User: An arginine stands out from a helix of this target, with exposed leucines close by. The protein is an OmpA family member from Varunaivibrio sulfuroxidans.

Target sequence: MQVLFPPEQTKIPDDALNALGTLAQRMKGNDALRLQLLAYAGGADLNASKARRLSLSRALSVRSHLIQSGVRSTRIDVRALGDKSSKGDPNRVDITIVER

Starting minibinder, 94 residues: MERLRRKYLELLELFRQFLRVLLRKAKEEGPEHLKNIYRQYYEMFRDHAPAPESDDITEEDLDILFKVMDNARYDYSGPRAKEIYKEFRRVLNQ

Backbone model:
């Protein structure tokens, strides 16, 4: 699952809110699941440090939303990867479901 | 600009105090993944946040400190951490 962000923005787009809500319900229904959020930011005017900080802000926006939707915070890991995207939209948060 | 820089320095000190409390708590009692999350926050801020003497400090840099603290409060909200967060909010809203 991916959340796509407009350039330089950290607010979760409205079109992602339904999918995140569905994900939160799935997480509440199965305590064995954990989430990993991999966040990226890119743009011509972003150096590596700014990209890293913007990507962290995006990851934390998504994490906060999932927590507020009922997912226990200890089940959500984040990694802010900045401009190190090798594929896909450079302005995104990838959400991976992991069993533990 | 001067006011923004001074505000950043004050918030940064509170942020460092907050992280030290969280890291100590996670080391003593927390699951390993909490320790990894808080270490990630510390290292990100150490390596990628603007230096206090930098000319390029922005409102976003203040907001990122807040977001880290606000997210971390979901994991740990002991009395010392609550006090630091409250003071952080007071300074942030000046």
């Amino acid at each position: 699952m991916q959340v796509l962000f407009p350039p330089e923005q950290t607010k979760i787009p409205d079109d992602a809110l339904n999918a995140l809500g569905t994900l939160a319900q799935r997480m509440k229904g199965n305590d064995a699941l954990r989430l990993q959020l991999l966040a990226y930011a890119g743009g011509a005017d972003l150096n590596a440090s700014k990209a890293r900080r913007l990507s962290l802000s995006r990851a934390l926006s998504v994490r906060s939303h999932l927590i507020q939707s009922g997912v226990r915070s200890t089940r959500i890991d984040v990694r802010a990867l900045g401009d190190k995207s090798s594929k896909g939209d450079p302005n995104r948060v990838d959400i991976t479901i992991v069993e533990r | 600009m001067e006011r923004l820089r001074r505000k950043y320095l004050e918030l940064l000190e509170l942020f460092r105090q907050f992280l030290r409390v969280l890291l100590r708590k996670a080391k003593e009692e927390g699951p390993e993944h909490l320790k990894n999350i808080y270490r990630q926050y510390y290292e990100m801020f150490r390596d990628h946040a603007p230096a206090p003497e930098s000319d390029d400090i922005t409102e976003e840099d203040l907001d990122i400190l807040f977001k880290v603290m606000d997210n971390a409060r979901y994991d740990y909200s002991g009395p010392r951490a609550k006090e630091i967060y409250k003071e952080f909010r007071r300074v942030l809203n000046q």

How do the two meet?

Advisor: That arginine is the target's Arg53, and its helix also carries Leu56, Leu60 and Arg63. The binder lays its second and third helices against this surface. All the complexes here are computer models, so every binding outcome is a prediction, with nothing measured.

User: The first round changes the binder with A49Y, I64D and D75M. Ala49, in helix 2, has no steady contact. In helix 3, Ile64 rests against target Arg53, while Asp75 forms a salt bridge with target Arg63 and a hydrogen bond with Ser73. What happens?

Advisor: The design is far less likely to bind, by the model, and the starting sequence remains the current lead. No reliable pose emerges. Losing a salt bridge and putting charge in a packing position could both matter, but the three changes cannot be separated.

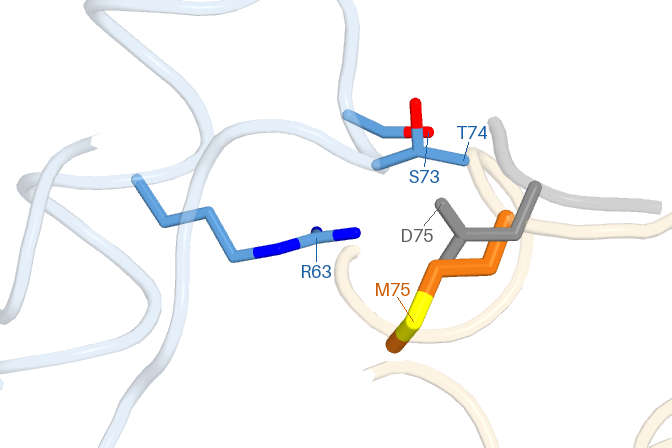
D75M near target Arg63, Ser73 and Thr74, with the old side chain gray, the new one orange and target residues blue. In every panel, a dashed line is a polar contact in that particular model; only those that persist from model to model count as bonds in the text.

User: What about N71V? Asn71, in helix 3, lies against target Leu60 and makes hydrogen bonds involving the backbone with Leu60 and Arg63.

Advisor: It underperforms in silico and is dropped. The pose shifts, and valine settles against target Ser64 and Ile67. Its side chain cannot hydrogen bond, so it probably fails to hold the helix where asparagine does.

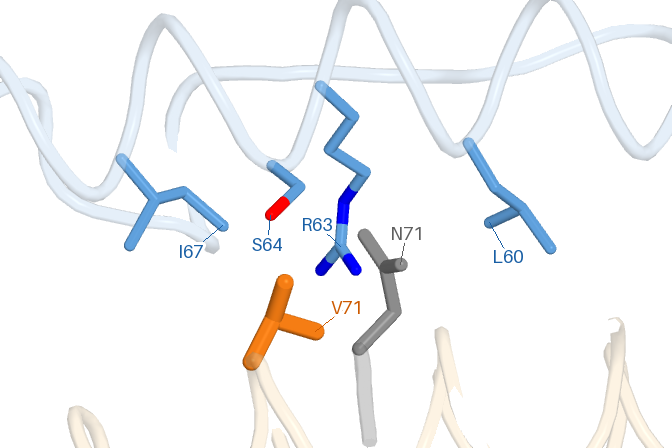
N71V beside target Leu60, Arg63, Ser64 and Ile67.

User: And M44I? Met44, in helix 2, leans on target Leu56.

Advisor: This is predicted to bind better and becomes the current lead. Ile44 meets target Arg52, the binder's Tyr41 and Phe45 take over Leu56, and its Gln40 hydrogen bonds to the backbone of target Ala80. The shorter, stiffer side chain may let its neighbors move closer.

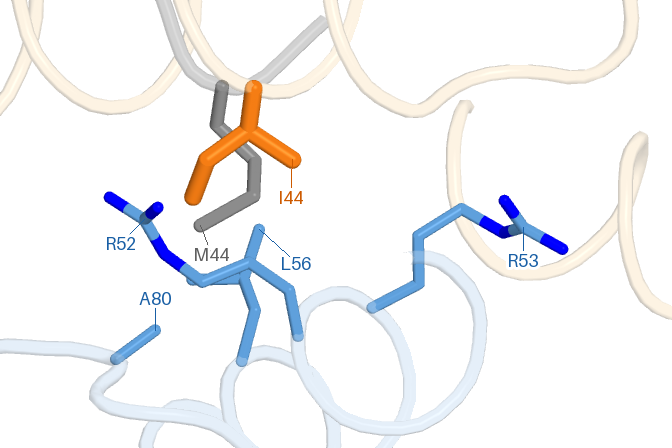
M44I with target Arg52, Arg53, Leu56 and Ala80.

User: How does Y41M fare? Tyr41, in helix 2, now covers target Leu56, Leu60 and Val78.

Advisor: It is predicted to bind far worse, so tyrosine stays. Methionine finds no steady contact, and the binder's Ile64 and Lys67 stop packing against target Ser57. A broad ring seems to span this hydrophobic patch better than a flexible chain.

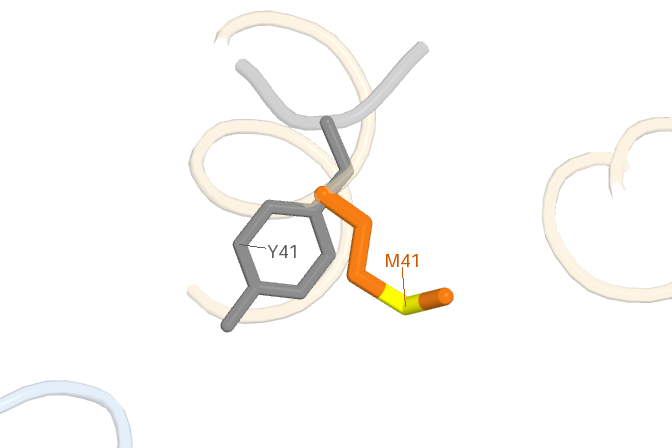
Y41M, with the old binder laid onto the new pose and no target residue close enough to draw.

User: Next is H33R, in helix 2. His33 touches target Thr74 and Asp77 and hydrogen bonds to the Thr74 backbone.

Advisor: It underperforms badly in silico and is set aside. Arginine still touches Thr74 but loses the hydrogen bond. The pose shifts, breaking the binder's Gln40 bonds to the target backbone and pulling Tyr41 off target Leu56. Histidine may help anchor this particular arrangement.

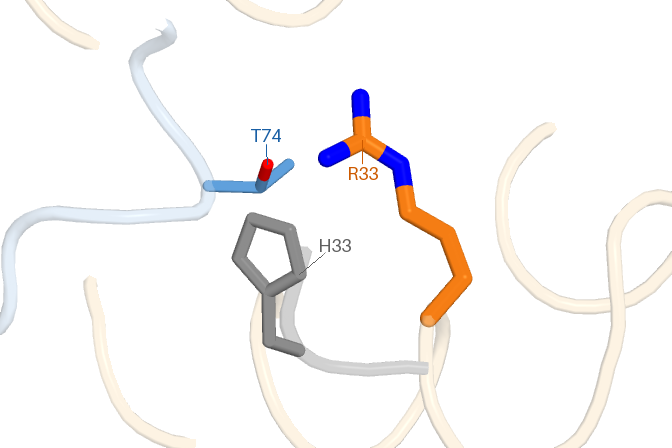
H33R near target Thr74, with the old binder laid onto the new pose.

User: What does L34R do? Leu34, next along that helix, only grazes target Arg63 and Thr74.

Advisor: The change is expected to hurt and is not kept. Arginine merely brushes Thr74, and the binder's Ile64 loses target Ser57. Positive charge near Arg63 may be unwelcome, though such faint contacts explain little.

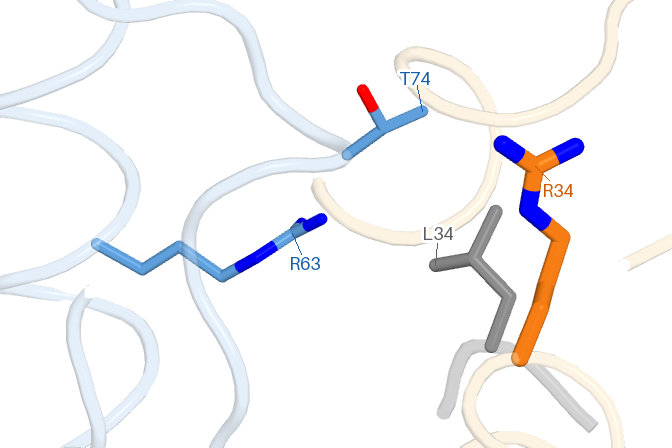
L34R near target Arg63 and Thr74.

User: This round combines P31D, H33R and H48L. Pro31, in a loop, has no steady contact, and His33 holds target Thr74 and Asp77. His48, in helix 2, touches target Ser49 and Arg52 and hydrogen bonds with Ser49 and, through backbone, Arg53.

Advisor: Together they outperform the current lead in silico, and all three carry forward. In a shifted pose, Leu48 lies against target Arg53 and Leu56, Arg33 only skims Thr74, and Asp31 makes no steady contact. The binder's Asp47 reaches target Arg52 and its Asp55 pairs with Arg53, while Tyr41 leaves Leu56. Leucine suits that nonpolar surface, but no single change can take the credit. Since H33R alone is predicted to hurt, its effect appears to depend on context.

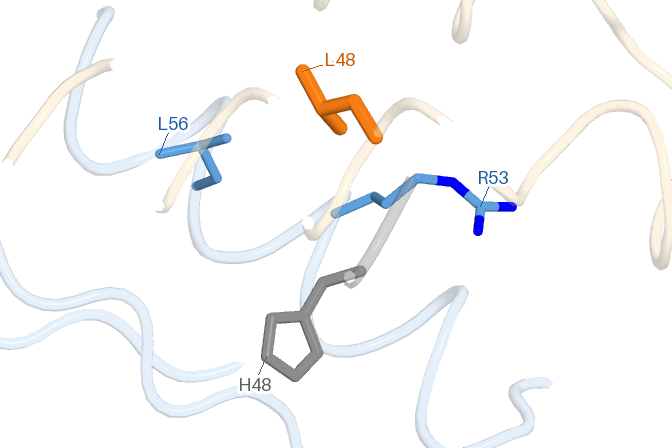
H48L against target Arg53 and Leu56, with the old binder laid onto the new pose.

User: What of A51V, I64V and D75E? Ala51, in helix 2, grazes target Arg53. Ile64 sits on Arg53 and Ser57, and Asp75 bonds to Arg63 and Ser73.

Advisor: The model makes this set far less likely to bind, and it is discarded. Val51 still grazes Arg53, Val64 trades Arg53 for Leu56, and Glu75 keeps both bonds. However, the binder's Lys67, Asn71 and Tyr74 each lose a packing contact. The altered side-chain lengths may unseat helix 3.

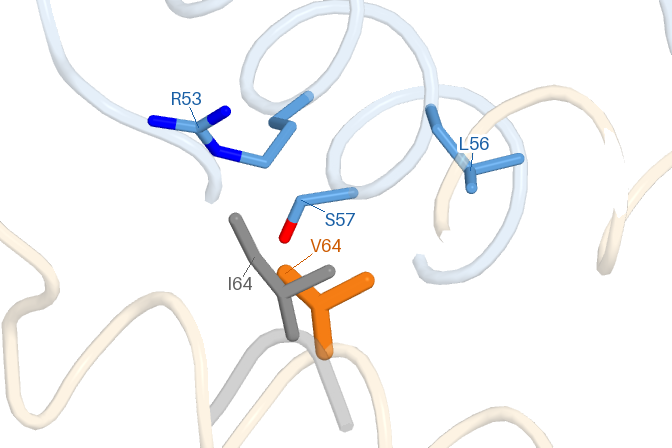
I64V with target Arg53, Leu56 and Ser57.

User: Now D70N, Y74F and D75G, all in helix 3. Asp70 brushes target Ser64. Tyr74 rests on target Ile67 and has a backbone hydrogen bond with Ser73, and Asp75 holds Arg63 and Ser73.

Advisor: Predicted binding is far worse, leaving the current lead unchanged. Asn70 has no steady contact, Phe74 retains only Ile67, and Gly75 scarcely reaches Ser73. The missing salt bridge is a plausible cause, and glycine can also loosen a helix, but neither effect is isolated.

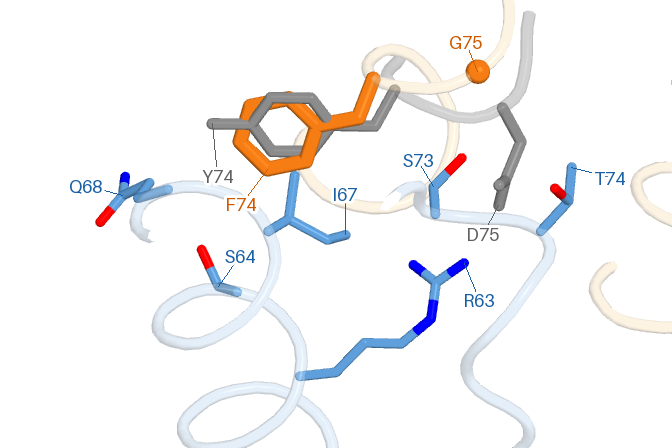
Y74F and D75G near target Arg63, Ser64, Ile67, Gln68, Ser73 and Thr74.

User: And D75T alone, replacing the aspartate that links to target Arg63 and Ser73?

Advisor: It is expected to hurt greatly, so Asp75 stays. Threonine keeps the Ser73 hydrogen bond but cannot form the salt bridge. This suggests that the charge matters. The glutamate-containing design also underperforms in silico, so reach may matter too, though that round includes other changes.

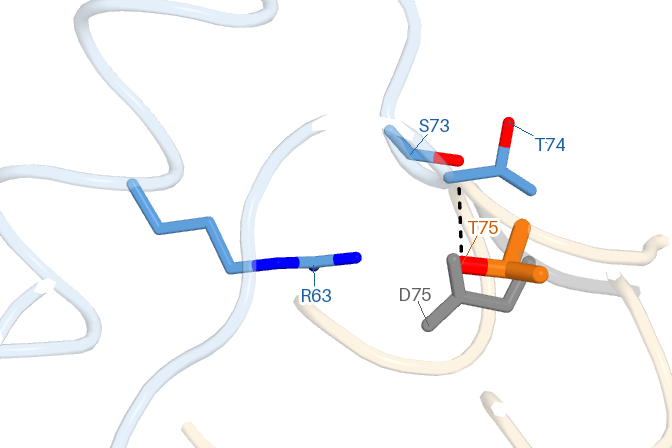
D75T beside target Arg63, Ser73 and Thr74.

User: How about I44L, E60F and N71D? Ile44 now rests on target Leu56, and Glu60, in helix 3, grazes Thr10 and Ser57. Asn71 lies on target Leu60 and hydrogen bonds to its backbone, Arg63 and Ser64.

Advisor: The trio is predicted to bind worse and is dropped. Phe60 meets target Thr10 and Leu54, and Asp71 gains a salt bridge with Arg63. But Asp71 lets go of Leu60, and Leu44 leaves Leu56. Like valine, aspartate cannot donate a side-chain hydrogen bond to the backbone, which may contribute.

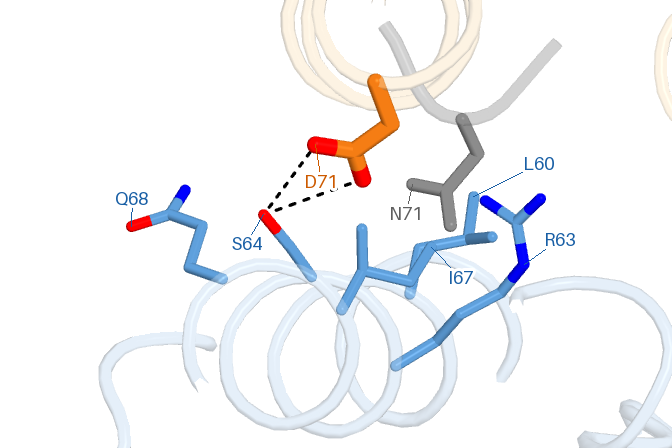
N71D among target Leu60, Arg63, Ser64, Ile67 and Gln68.

User: What about L9V? Leu9, in helix 1, has no steady contact with the target.

Advisor: Predicted binding is about the same, and the current lead stands. Valine makes no steady contact either, so the interface probably feels little of this trim.

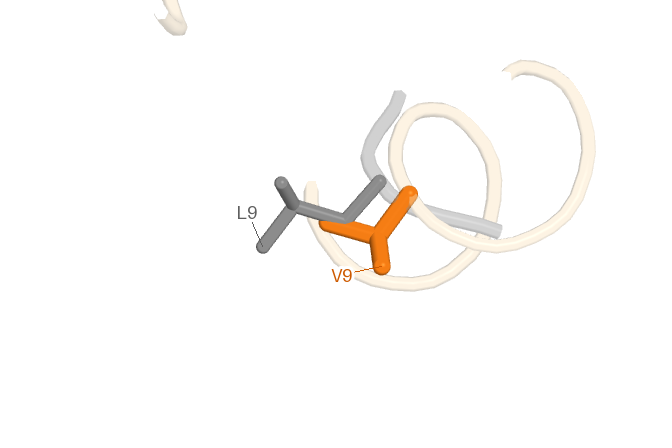
L9V, with no target residue close enough to draw.

User: And I37V, in helix 2? Ile37 also lacks a steady contact.

Advisor: It roughly ties in silico and is not adopted. Val37 stays clear of the target, while the binder's Arg33 settles against target Thr74, apparently to little effect.

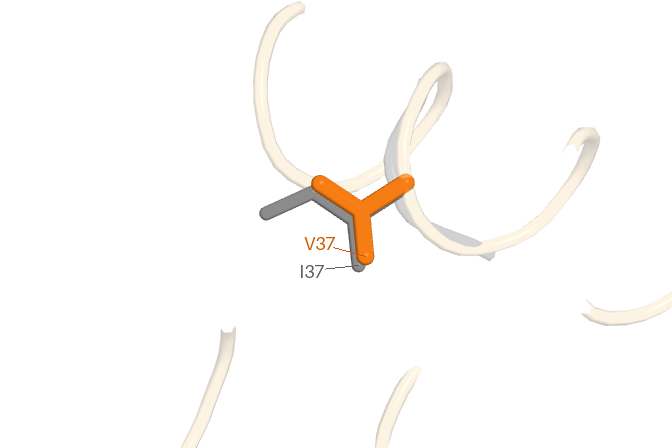
I37V, with no target residue near enough to show.

User: Next come D55L, I64Q and D75T. Asp55, in a loop, touches target Lys50 and pairs with Arg53. Ile64 sits on Arg53 and Ser57, and Asp75 bonds to Arg63 and Ser73.

Advisor: This design is far less likely to bind, by the model, and none of it is kept. Leu55 has no steady contact, Gln64 touches Arg53 and hydrogen bonds to Ser57, and Thr75 makes just a hydrogen bond to Arg63. Both arginines lose an acidic partner. D75T alone is predicted to cost heavily, so the others' share is unclear.

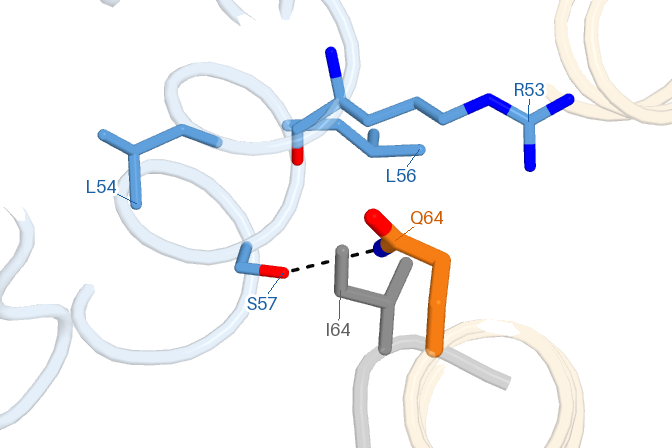
I64Q near target Arg53, Leu54, Leu56 and Ser57.

User: What does I64L do, given that Ile64 packs against target Arg53 and Ser57?

Advisor: It is expected to help and becomes the current lead. Leucine keeps both contacts and adds target Leu56. It is the same size as isoleucine but branches farther from the backbone, which probably fits this surface better.

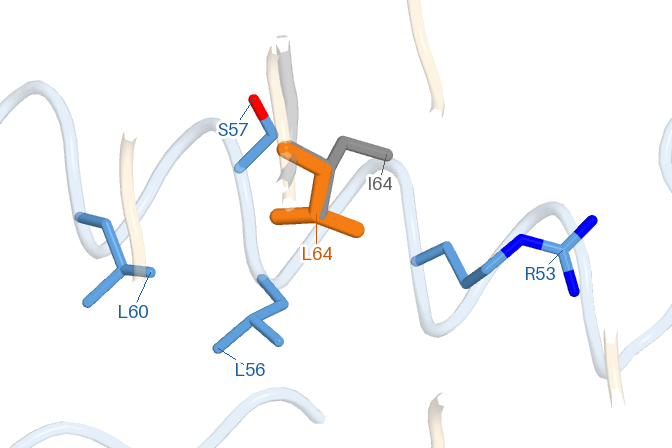
I64L against target Arg53, Leu56, Ser57 and Leu60.

User: And I44L, D47M and L64M? Ile44 rests on target Leu56. Asp47, in helix 2, forms a salt bridge with target Arg52, and Leu64 spans Arg53, Leu56 and Ser57.

Advisor: They underperform in silico and are left out. Leu44 keeps Leu56, and Met47 touches Arg52 and Leu56 without a salt bridge. Met64 loses Leu56, and the binder's Leu48 loses Arg53. The extra nonpolar contact seems not to offset those losses, though the changes remain entangled.

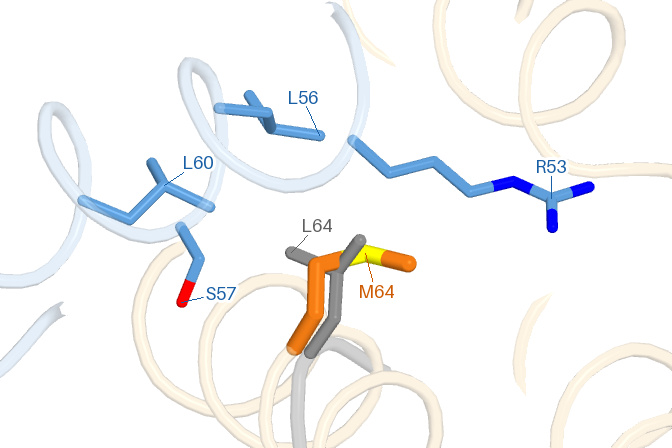
L64M with target Arg53, Leu56, Ser57 and Leu60.

User: Which design comes out best, and what does this target want?

Advisor: The best carries P31D, H33R, M44I, H48L and I64L. It is predicted to bind far better than the starting design, with a confidently modeled interface.

Its sequence is: MERLRRKYLELLELFRQFLRVLLRKAKEEGDERLKNIYRQYYEIFRDLAPAPESDDITEEDLDLLFKVMDNARYDYSGPRAKEIYKEFRRVLNQ

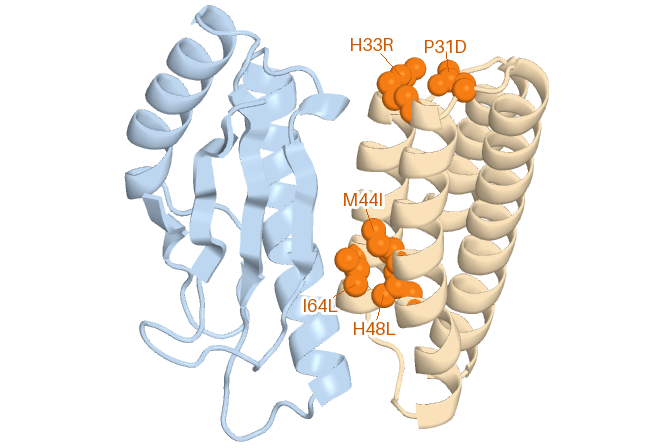
The whole final complex, with the target pale blue, the binder pale orange and side chains that differ from the start as orange spheres.

The predictions favor a hydrophobic center bordered by acids. The binder's Ile44, Leu48, Leu64 and Val68 cover target Leu56, Leu60 and the stem of Arg53, with shape mattering at positions 44 and 64. Around them, the binder's Asp47 pairs with target Arg52, Asp55 and Asp61 with Arg53, and Asp75 with Arg63.

Helix 3 also supplies well-placed polar groups. Lys67 hydrogen bonds to target Thr10, Ser57 and Ser61, and Asn71 to the Leu60 backbone, Arg63 and Ser64. The ring of Tyr74 rests on target Ile67.

The predictions argue against replacing the binder's Asp75 or Asn71 and, at least in the earlier pose, against methionine at position 41 or arginine at 34. Small trims away from the interface are predicted to gain nothing.